User: The target is an HTH cro/C1-type domain-containing protein.

Target sequence: MIAFRYMLQQCGLSQDEAATFLETTPNQITAWCGTETKVPWHILDILANLYEQIRETANDTADTLTEELLSYGYDDIKNMPDDFTGFSKLPCRGAKLACVGMTVLLASRPLPDNWKNK

Starting minibinder: DDEEEEEEDEAIVAVARSLLPSVRRRVRRMFRDDSYDDDDLRSLIRLTFAVALLAKAVSDSPNPRVRRKSWSIVREAFDVARAVKARLR

Co-folded model of the target and the binder:
Amino acid sequence: MIAFRYMLQQCGLSQDEAATFLETTPNQITAWCGTETKVPWHILDILANLYEQIRETANDTADTLTEELLSYGYDDIKNMPDDFTGFSKLPCRGAKLACVGMTVLLASRPLPDNWKNK
Amino acid sequence: DDEEEEEEDEAIVAVARSLLPSVRRRVRRMFRDDSYDDDDLRSLIRLTFAVALLAKAVSDSPNPRVRRKSWSIVREAFDVARAVKARLR
């Protein structure tokens, strides 16, 4: 399924991370990226749930980015931004990076007129 | 594996580095032209911190060049955000 590779990319998963997360082998991941293979629906459902988690975390993070972050010491990098994001709940580094990239995209838009009402 | 992860880390730092000068140029134009409101400033602070989060995401890279660059970008982002914050009412 050619689309499966793009689905992994949307979740930020490398082939090795996808194998670990989906509890399978790297060879199986490569096979599912092939044009002639079928991907089980429960595997696609697991990816859909991960994508939703990434999207929700990115939205929440973008909503909490405020000038109050200047009260944090950027010299103490271990504490920034551990407490104001949900990135630690994501299953692997690739998913965290996908979430950060999505956060940047959301933050690149002008604030809507009613952003404070959320 | 480890080499692919380091290449990805360097690419992420490169993206963060490319975004920050664009933010600085926008800040300079807004201050020069005096054509902005507080919501414009808050949008810039928000974007600047998102760039800092992007750089921070690779601050634990095994590559010492990536760690150094990521920290430098985070510091610069906070400096830019402070300059913008100074214009808020």
């Amino acid at each position: 399924m050619i689309a499966f590779r793009y689905m992994l990319q949307q979740c930020g998963l490398s082939q090795d991370e996808a194998a670990t997360f989906l509890e399978t082998t790297p060879n199986q991941i490569t096979a599912w990226c092939g044009t002639e293979t079928k991907v089980p629906w429960h595997i696609l459902d697991i990816l859909a749930n991960l994508y939703e988690q990434i999207r929700e975390t990115a939205n929440d993070t973008a909503d909490t980015l405020t000038e109050e972050l200047l009260s944090y010491g950027y010299d103490d990098i271990k504490n920034m931004p551990d407490d104001f994001t949900g990135f630690s709940k994501l299953p692997c580094r690739g998913a965290k990076l996908a979430c950060v990239g999505m956060t940047v995209l959301l933050a690149s838009r002008p604030l809507p007129d009613n952003w404070k009402n959320k | 594996d480890d080499e692919e992860e380091e290449e990805e880390d360097e690419a992420i730092v490169a993206v963060a580095r490319s975004l920050l000068p664009s933010v600085r140029r926008r800040v300079r134009r807004m201050f020069r032209d005096d054509s902005y409101d507080d919501d414009d400033l808050r949008s810039l602070i928000r974007l600047t911190f998102a760039v800092a989060l992007l750089a921070k995401a690779v601050s634990d890279s095994p590559n010492p060049r990536v760690r150094r660059k990521s920290w430098s970008i985070v510091r610069e982002a906070f400096d830019v955000a402070r300059a913008v914050k100074a214009r808020l009412r």

All structures and binding outcomes here are computed predictions, not measurements. Is E8R harmful or helpful?

Advisor: Helpful, apparently, with a large predicted gain. In the binder's first helix, Glu8 only grazes target Arg93. Arg8 forms a salt bridge with target Glu17, hydrogen-bonds to the Gly12 backbone and rests against Leu97. Its length and positive charge seem to suit this patch, despite the like charge of Arg93 nearby. This variant becomes the incumbent.

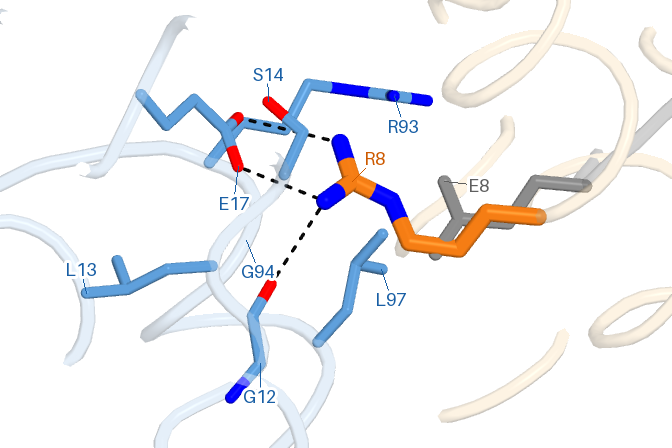
E8R beside target Gly12, Glu17, Arg93 and Leu97, with the old side chain gray, the new one orange and target residues blue. Throughout, dashed lines are the polar contacts of just the one model drawn; only those that persist from model to model count as bonds in the text.

User: How would D39N with L47Y change the interaction with the target?

Advisor: They would strengthen it, according to the prediction. Both lie in the binder's second helix. Asp39 hardly reaches the target, whereas Asn39 touches target Leu111 and hydrogen-bonds to its backbone. Tyr47 keeps the leucine's contacts with target Ala107 and Ser108, and its larger ring also covers Val104. Either could be responsible, and both are carried forward.

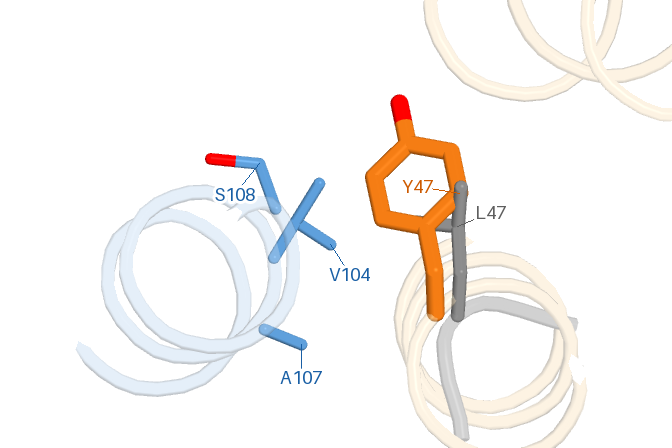
L47Y beside target Val104, Ala107 and Ser108.

User: What's the verdict on V27A?

Advisor: Neutral, with predicted binding about unchanged. Neither valine nor alanine at this first-helix position keeps steady contact with the target, which probably explains the indifference. The incumbent stays.

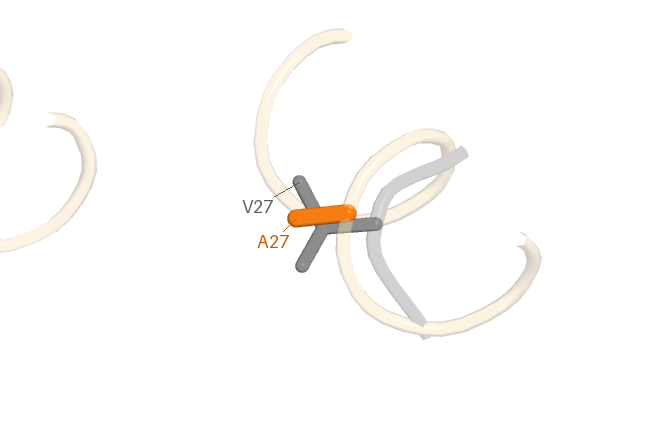
V27A, with no target residue near enough to be drawn.

User: True or false: the I12H, A50Q, V51A variant would outperform the incumbent in binding the target.

Advisor: False, it is predicted to underperform badly. His12 still touches target Leu97, as isoleucine does, and Ala51 loses a faint contact with Val104. In the second helix, Ala50 nestles against target Thr103 and Val104, while the longer Gln50 leaves Thr103 and hydrogen-bonds to Ser108. The binder shifts, losing Asn39's hold on target Leu111 and Arg42's salt bridge to target Glu67. Crowding at position 50 is a plausible cause, but it isn't isolated.

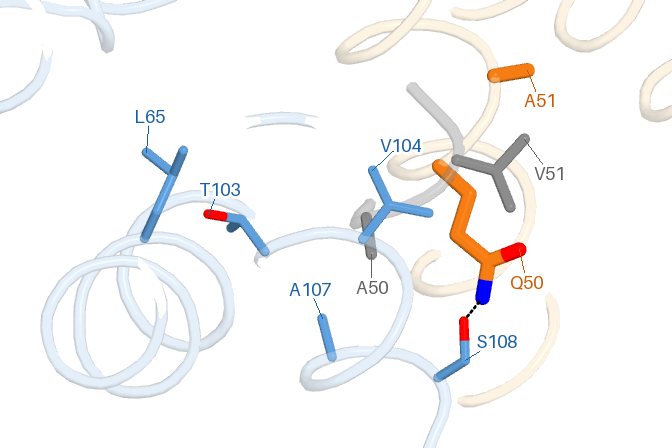
A50Q and V51A near target Thr103, Val104 and Ser108.

User: Categorise N39I: affinity-enhancing, affinity-reducing, or affinity-neutral.

Advisor: Affinity-neutral, as modelled. Ile39 still leans on target Leu111, but its hydrocarbon side chain cannot make asparagine's hydrogen bond to the backbone. That bond therefore looks dispensable. The incumbent keeps Asn39.

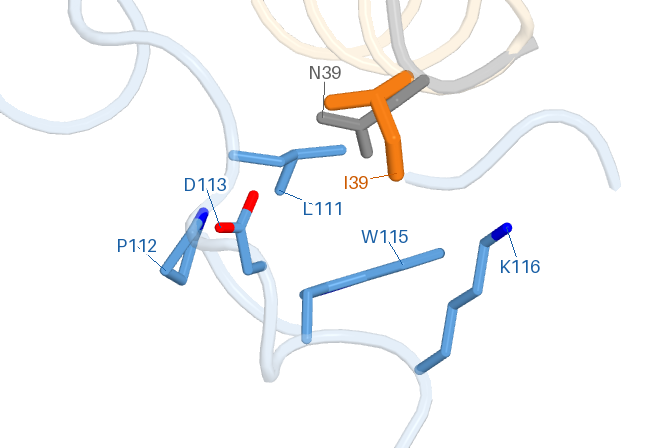
N39I near target Leu111, Pro112 and Trp115.

User: Does R46L with V58F make the binder–target association less stable?

Advisor: Yes, association is predicted to become far less stable. In the incumbent's second helix, Arg46 lies along target Leu65, Ala107 and Leu111 and hydrogen-bonds to the Arg109 backbone, while Val58 just brushes Arg93 and Leu97. The variant has no reliable modelled placement, so its contacts are unknown. Leucine cannot supply arginine's hydrogen bond, though the bulk of Phe58 could also be at fault.

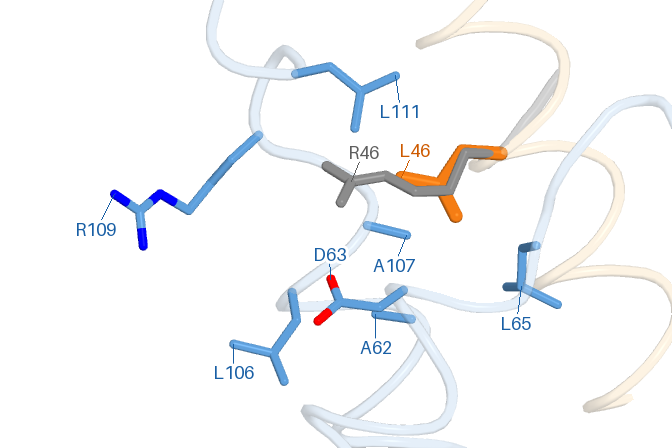
R46L laid onto the earlier design's pose, near target Leu65, Ala107, Arg109 and Leu111.

User: Is F78Q harmful or helpful?

Advisor: Neither, apparently: the predictions are about level. Phe78, in the binder's third helix, covers target Leu70, Gly73, Tyr74 and Ile77. Gln78 instead sits against Asp75, Asp76 and Ile77, hydrogen-bonding to the backbones of Asp75 and Ile77. This target loop's available backbone may let polar contacts stand in for aromatic packing. The incumbent is retained.

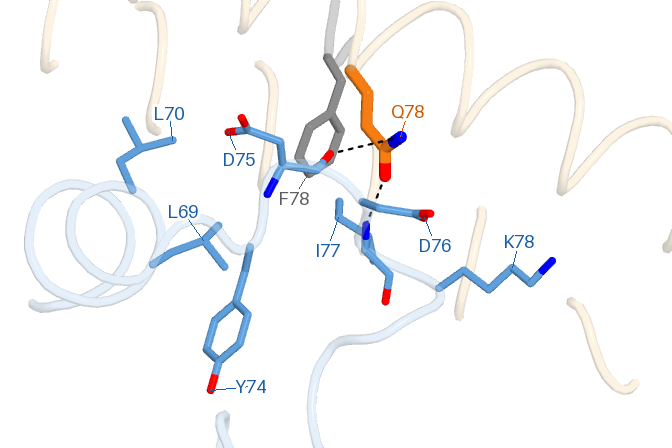
F78Q beside target Leu70, Tyr74, Asp75, Asp76 and Ile77.

User: How would D9N, Y47Q and R75V together change the interaction?

Advisor: They would weaken it greatly, by prediction. Asn9, in the first helix, reduces a salt bridge with target Arg93 to a hydrogen bond. Gln47 bonds to the backbone of target Ser108 but gives up tyrosine's coverage of Val104 and Ala107. Val75, in the third helix, scarcely reaches target Tyr74, which arginine lies against. Each mutation sacrifices something, so the loss can't be pinned on one.

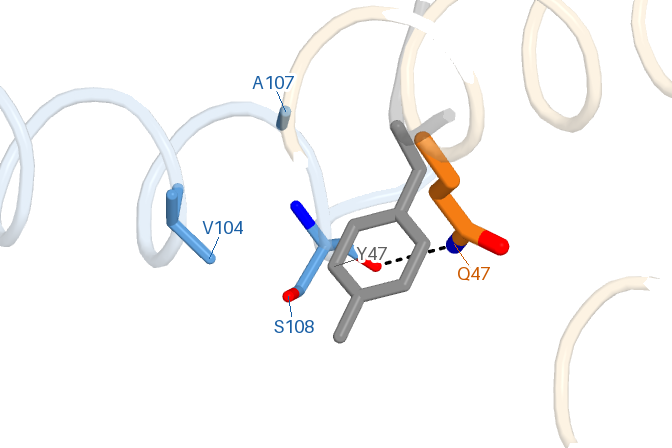
Y47Q beside target Val104, Ala107 and Ser108.

User: What's the verdict on L53M?

Advisor: Neutral. Predicted binding barely moves. Leu53, in the second helix, touches target Leu65, and the flexible Met53 extends to Thr61, Met80, Phe84 and Val100 as well. Both suit these largely hydrophobic surroundings, but the contacts don't explain why the wider reach earns nothing. Leu53 stays.

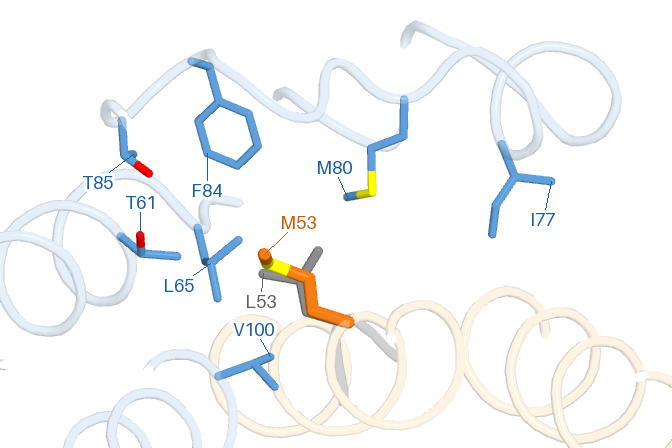
L53M among target Thr61, Leu65, Met80, Phe84 and Val100.

User: True or false: the R46H, A50L variant would outperform the incumbent.

Advisor: False, it is expected to fall far behind. No dependable bound arrangement emerges, so only the old contacts offer clues. Histidine may be too short to replace Arg46's bond to the backbone of target Arg109, and leucine may be too large where Ala50 meets target Thr103 and Val104. Either could disrupt the second helix's fit.

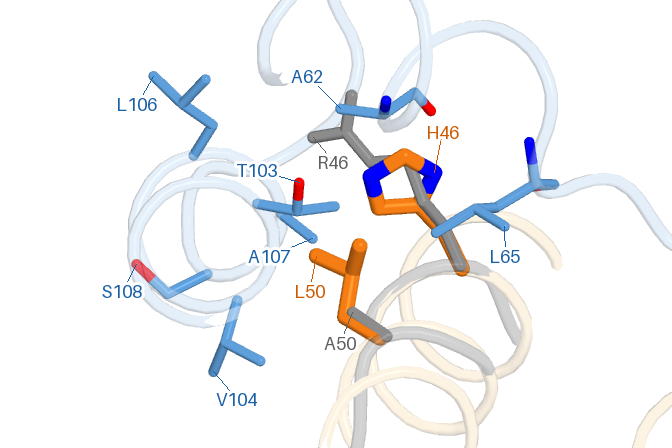
R46H and A50L laid onto the earlier design's pose, near target Leu65, Thr103, Val104 and Ala107.

User: Categorise I12F with W71S: affinity-enhancing, affinity-reducing, or affinity-neutral.

Advisor: Affinity-reducing, in the model. Phe12 keeps isoleucine's contact with target Leu97. In the third helix, Trp71 lies against target Lys78, whereas little Ser71 has no lasting contact. Losing that broad ring is a reasonable explanation, although a poorer fit of phenylalanine can't be excluded.

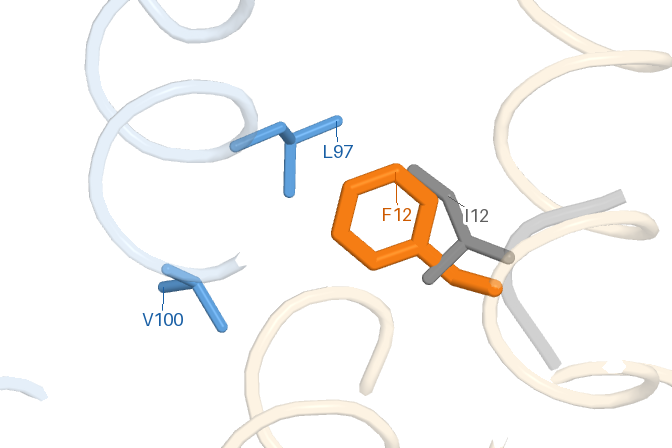
I12F beside target Leu97 and Val100.

User: Does L54Y make the association less stable?

Advisor: No, predicted stability is about the same. Leu54, in the second helix, rests on target Val100 and Val104. Tyr54 keeps both and adds Gly101, whose lack of a side chain may leave room for the ring. The extra bulk is tolerated without evident benefit, so the incumbent stands.

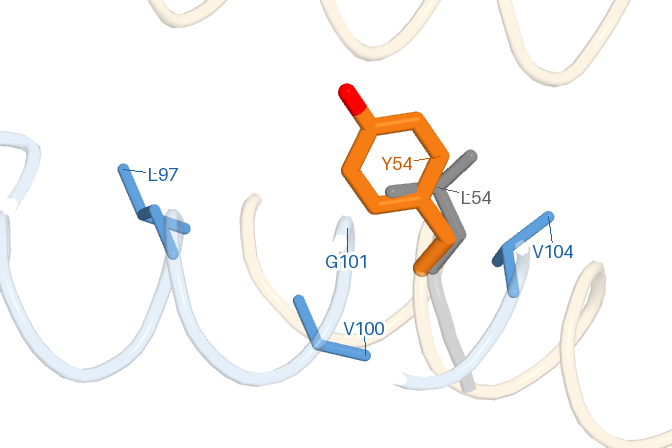
L54Y against target Val100, Gly101 and Val104.

User: Is A50G with K56L harmful or helpful?

Advisor: Harmful, apparently, and the predicted loss is large. Without alanine's methyl group, Gly50 leaves target Thr103 and only skims Leu65 and Val104. Further along the second helix, Leu56 touches target Pro81 in place of lysine's partners, Ile77 and Lys78. Glycine may both leave a gap and loosen the helix, but its effect can't be separated from that of K56L.

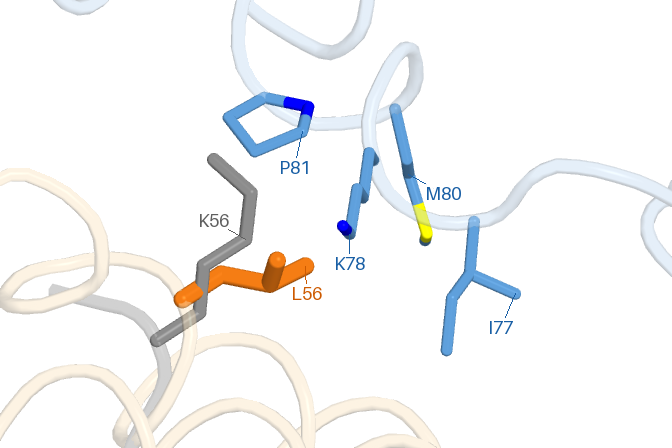
K56L near target Ile77, Lys78 and Pro81.

User: How would R8L with N39D change the interaction?

Advisor: They would weaken it sharply, as computed. Leu8 loses arginine's salt bridge to target Glu17 and its bond to the Gly12 backbone, keeping only a glancing contact with Leu97. Binder Glu4 and Glu5 also let go of target Ser14, and Asp39 disengages from target Leu111. Given the gain from E8R alone and the tolerance of N39I, losing Arg8 is the likelier cause.

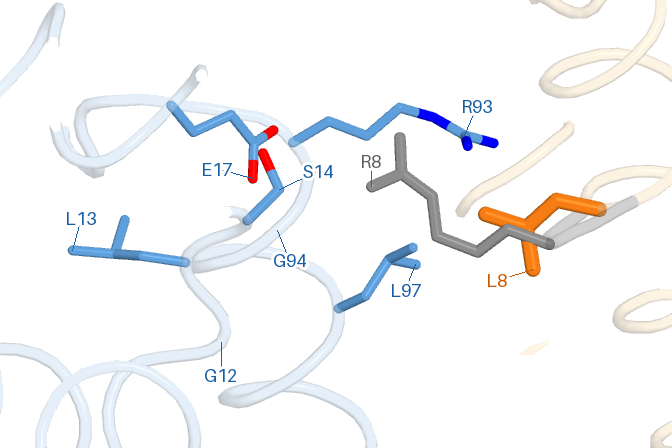
R8L near target Gly12, Ser14, Glu17 and Leu97.

User: What's the verdict on Y47W with A50T?

Advisor: Unfavourable, with much weaker predicted binding. Trp47 touches only target Ser108, losing tyrosine's contacts with Val104 and Ala107. Thr50 keeps Val104 but trades Thr103 for Leu65 and Ala107, and binder Asn39 comes away from target Leu111. Enlarging both residues on neighbouring helical turns may spoil a close fit, though their separate effects are unknown.

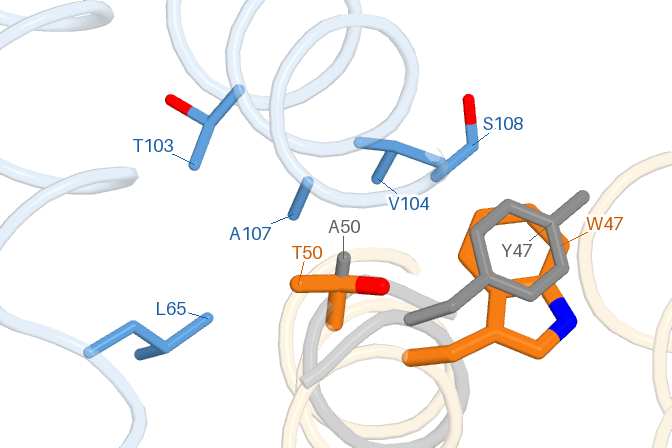
A50T and Y47W near target Leu65, Val104, Ala107 and Ser108.

User: True or false: the N39D, F78I variant would outperform the incumbent.

Advisor: False, the two are predicted to roughly tie, so the incumbent holds. Asp39 again loses target Leu111. Ile78 retains target Tyr74 and Ile77 but not phenylalanine's contacts with Leu70 and Gly73. Both positions appear forgiving, which suggests that L47Y supplied the earlier gain alongside D39N, and that R8L drove the loss alongside N39D.

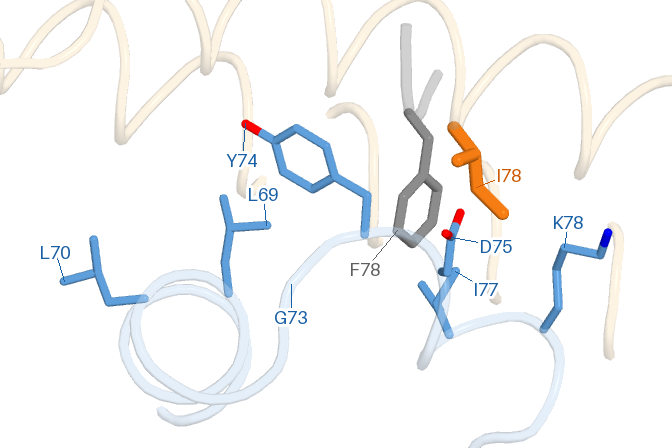
F78I beside target Leu70, Gly73, Tyr74 and Ile77.

User: Categorise F49L with V74A and R82K: affinity-enhancing, affinity-reducing, or affinity-neutral.

Advisor: Affinity-enhancing, by prediction. In the second helix, Leu49 keeps phenylalanine's contacts with target Leu65 and Leu69 but releases Thr66 and Leu70, while binder Arg42 and Ile45 settle against Thr66. In the third helix, Ala74 is as marginal to the interface as valine, and Lys82 hydrogen-bonds to the backbone of target Asp75, where arginine touches Leu70. Smaller side chains may let the helices seat better, but no single mutation can be credited. All three enter the incumbent.

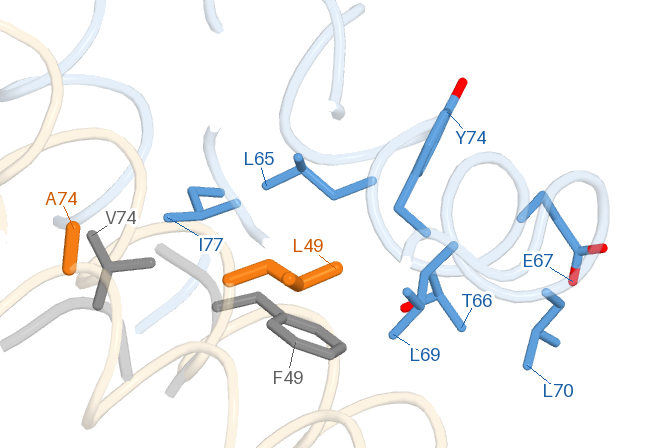
F49L and V74A near target Leu65, Thr66, Leu69, Tyr74 and Ile77.

User: Which design is best overall, and what does this target want from a binder?

Advisor: The best carries E8R, D39N, L47Y, F49L, V74A and R82K. It has a confidently modelled interface and is predicted to bind far better than the start.

Final sequence: DDEEEEERDEAIVAVARSLLPSVRRRVRRMFRDDSYDDNDLRSLIRYTLAVALLAKAVSDSPNPRVRRKSWSIAREAFDVAKAVKARLR

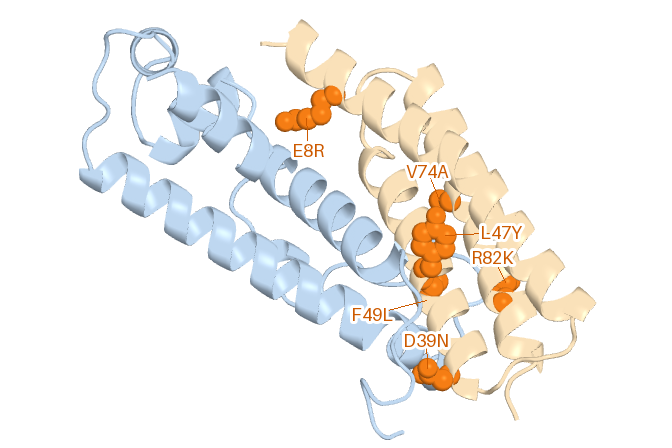
The whole final complex, with the target pale blue, the binder pale orange and side chains that differ from the start as orange spheres.

In the binder's first helix, the predictions most clearly favour Arg8, long and positive enough to reach target Gly12 and Glu17. Beside it, they support keeping acidic Asp9 opposite target Arg93 and hydrophobic Ile12 on Leu97.

In the second helix, they favour Arg46 bonding to the backbone of target Arg109, Tyr47 over Ala107 and Ser108, and small Ala50 against Thr103 and Val104. Hydrophobic side chains at binder positions 49, 53 and 54 cover target Leu65, Leu69, Val100 and Val104. In the third helix, Trp71 against target Ile77 and Lys78 seems worth keeping, as does Lys82 bonding to Asp75.

Binder positions 27, 39 and 78 tolerate the substitutions tried, and larger side chains at 53 or 54 bring no predicted gain. The changes to avoid are replacing Arg8, Arg46 or Tyr47, and making Ala50 either bigger or smaller. Each accompanies large predicted losses, although always together with other mutations, so the individual blame remains an inference.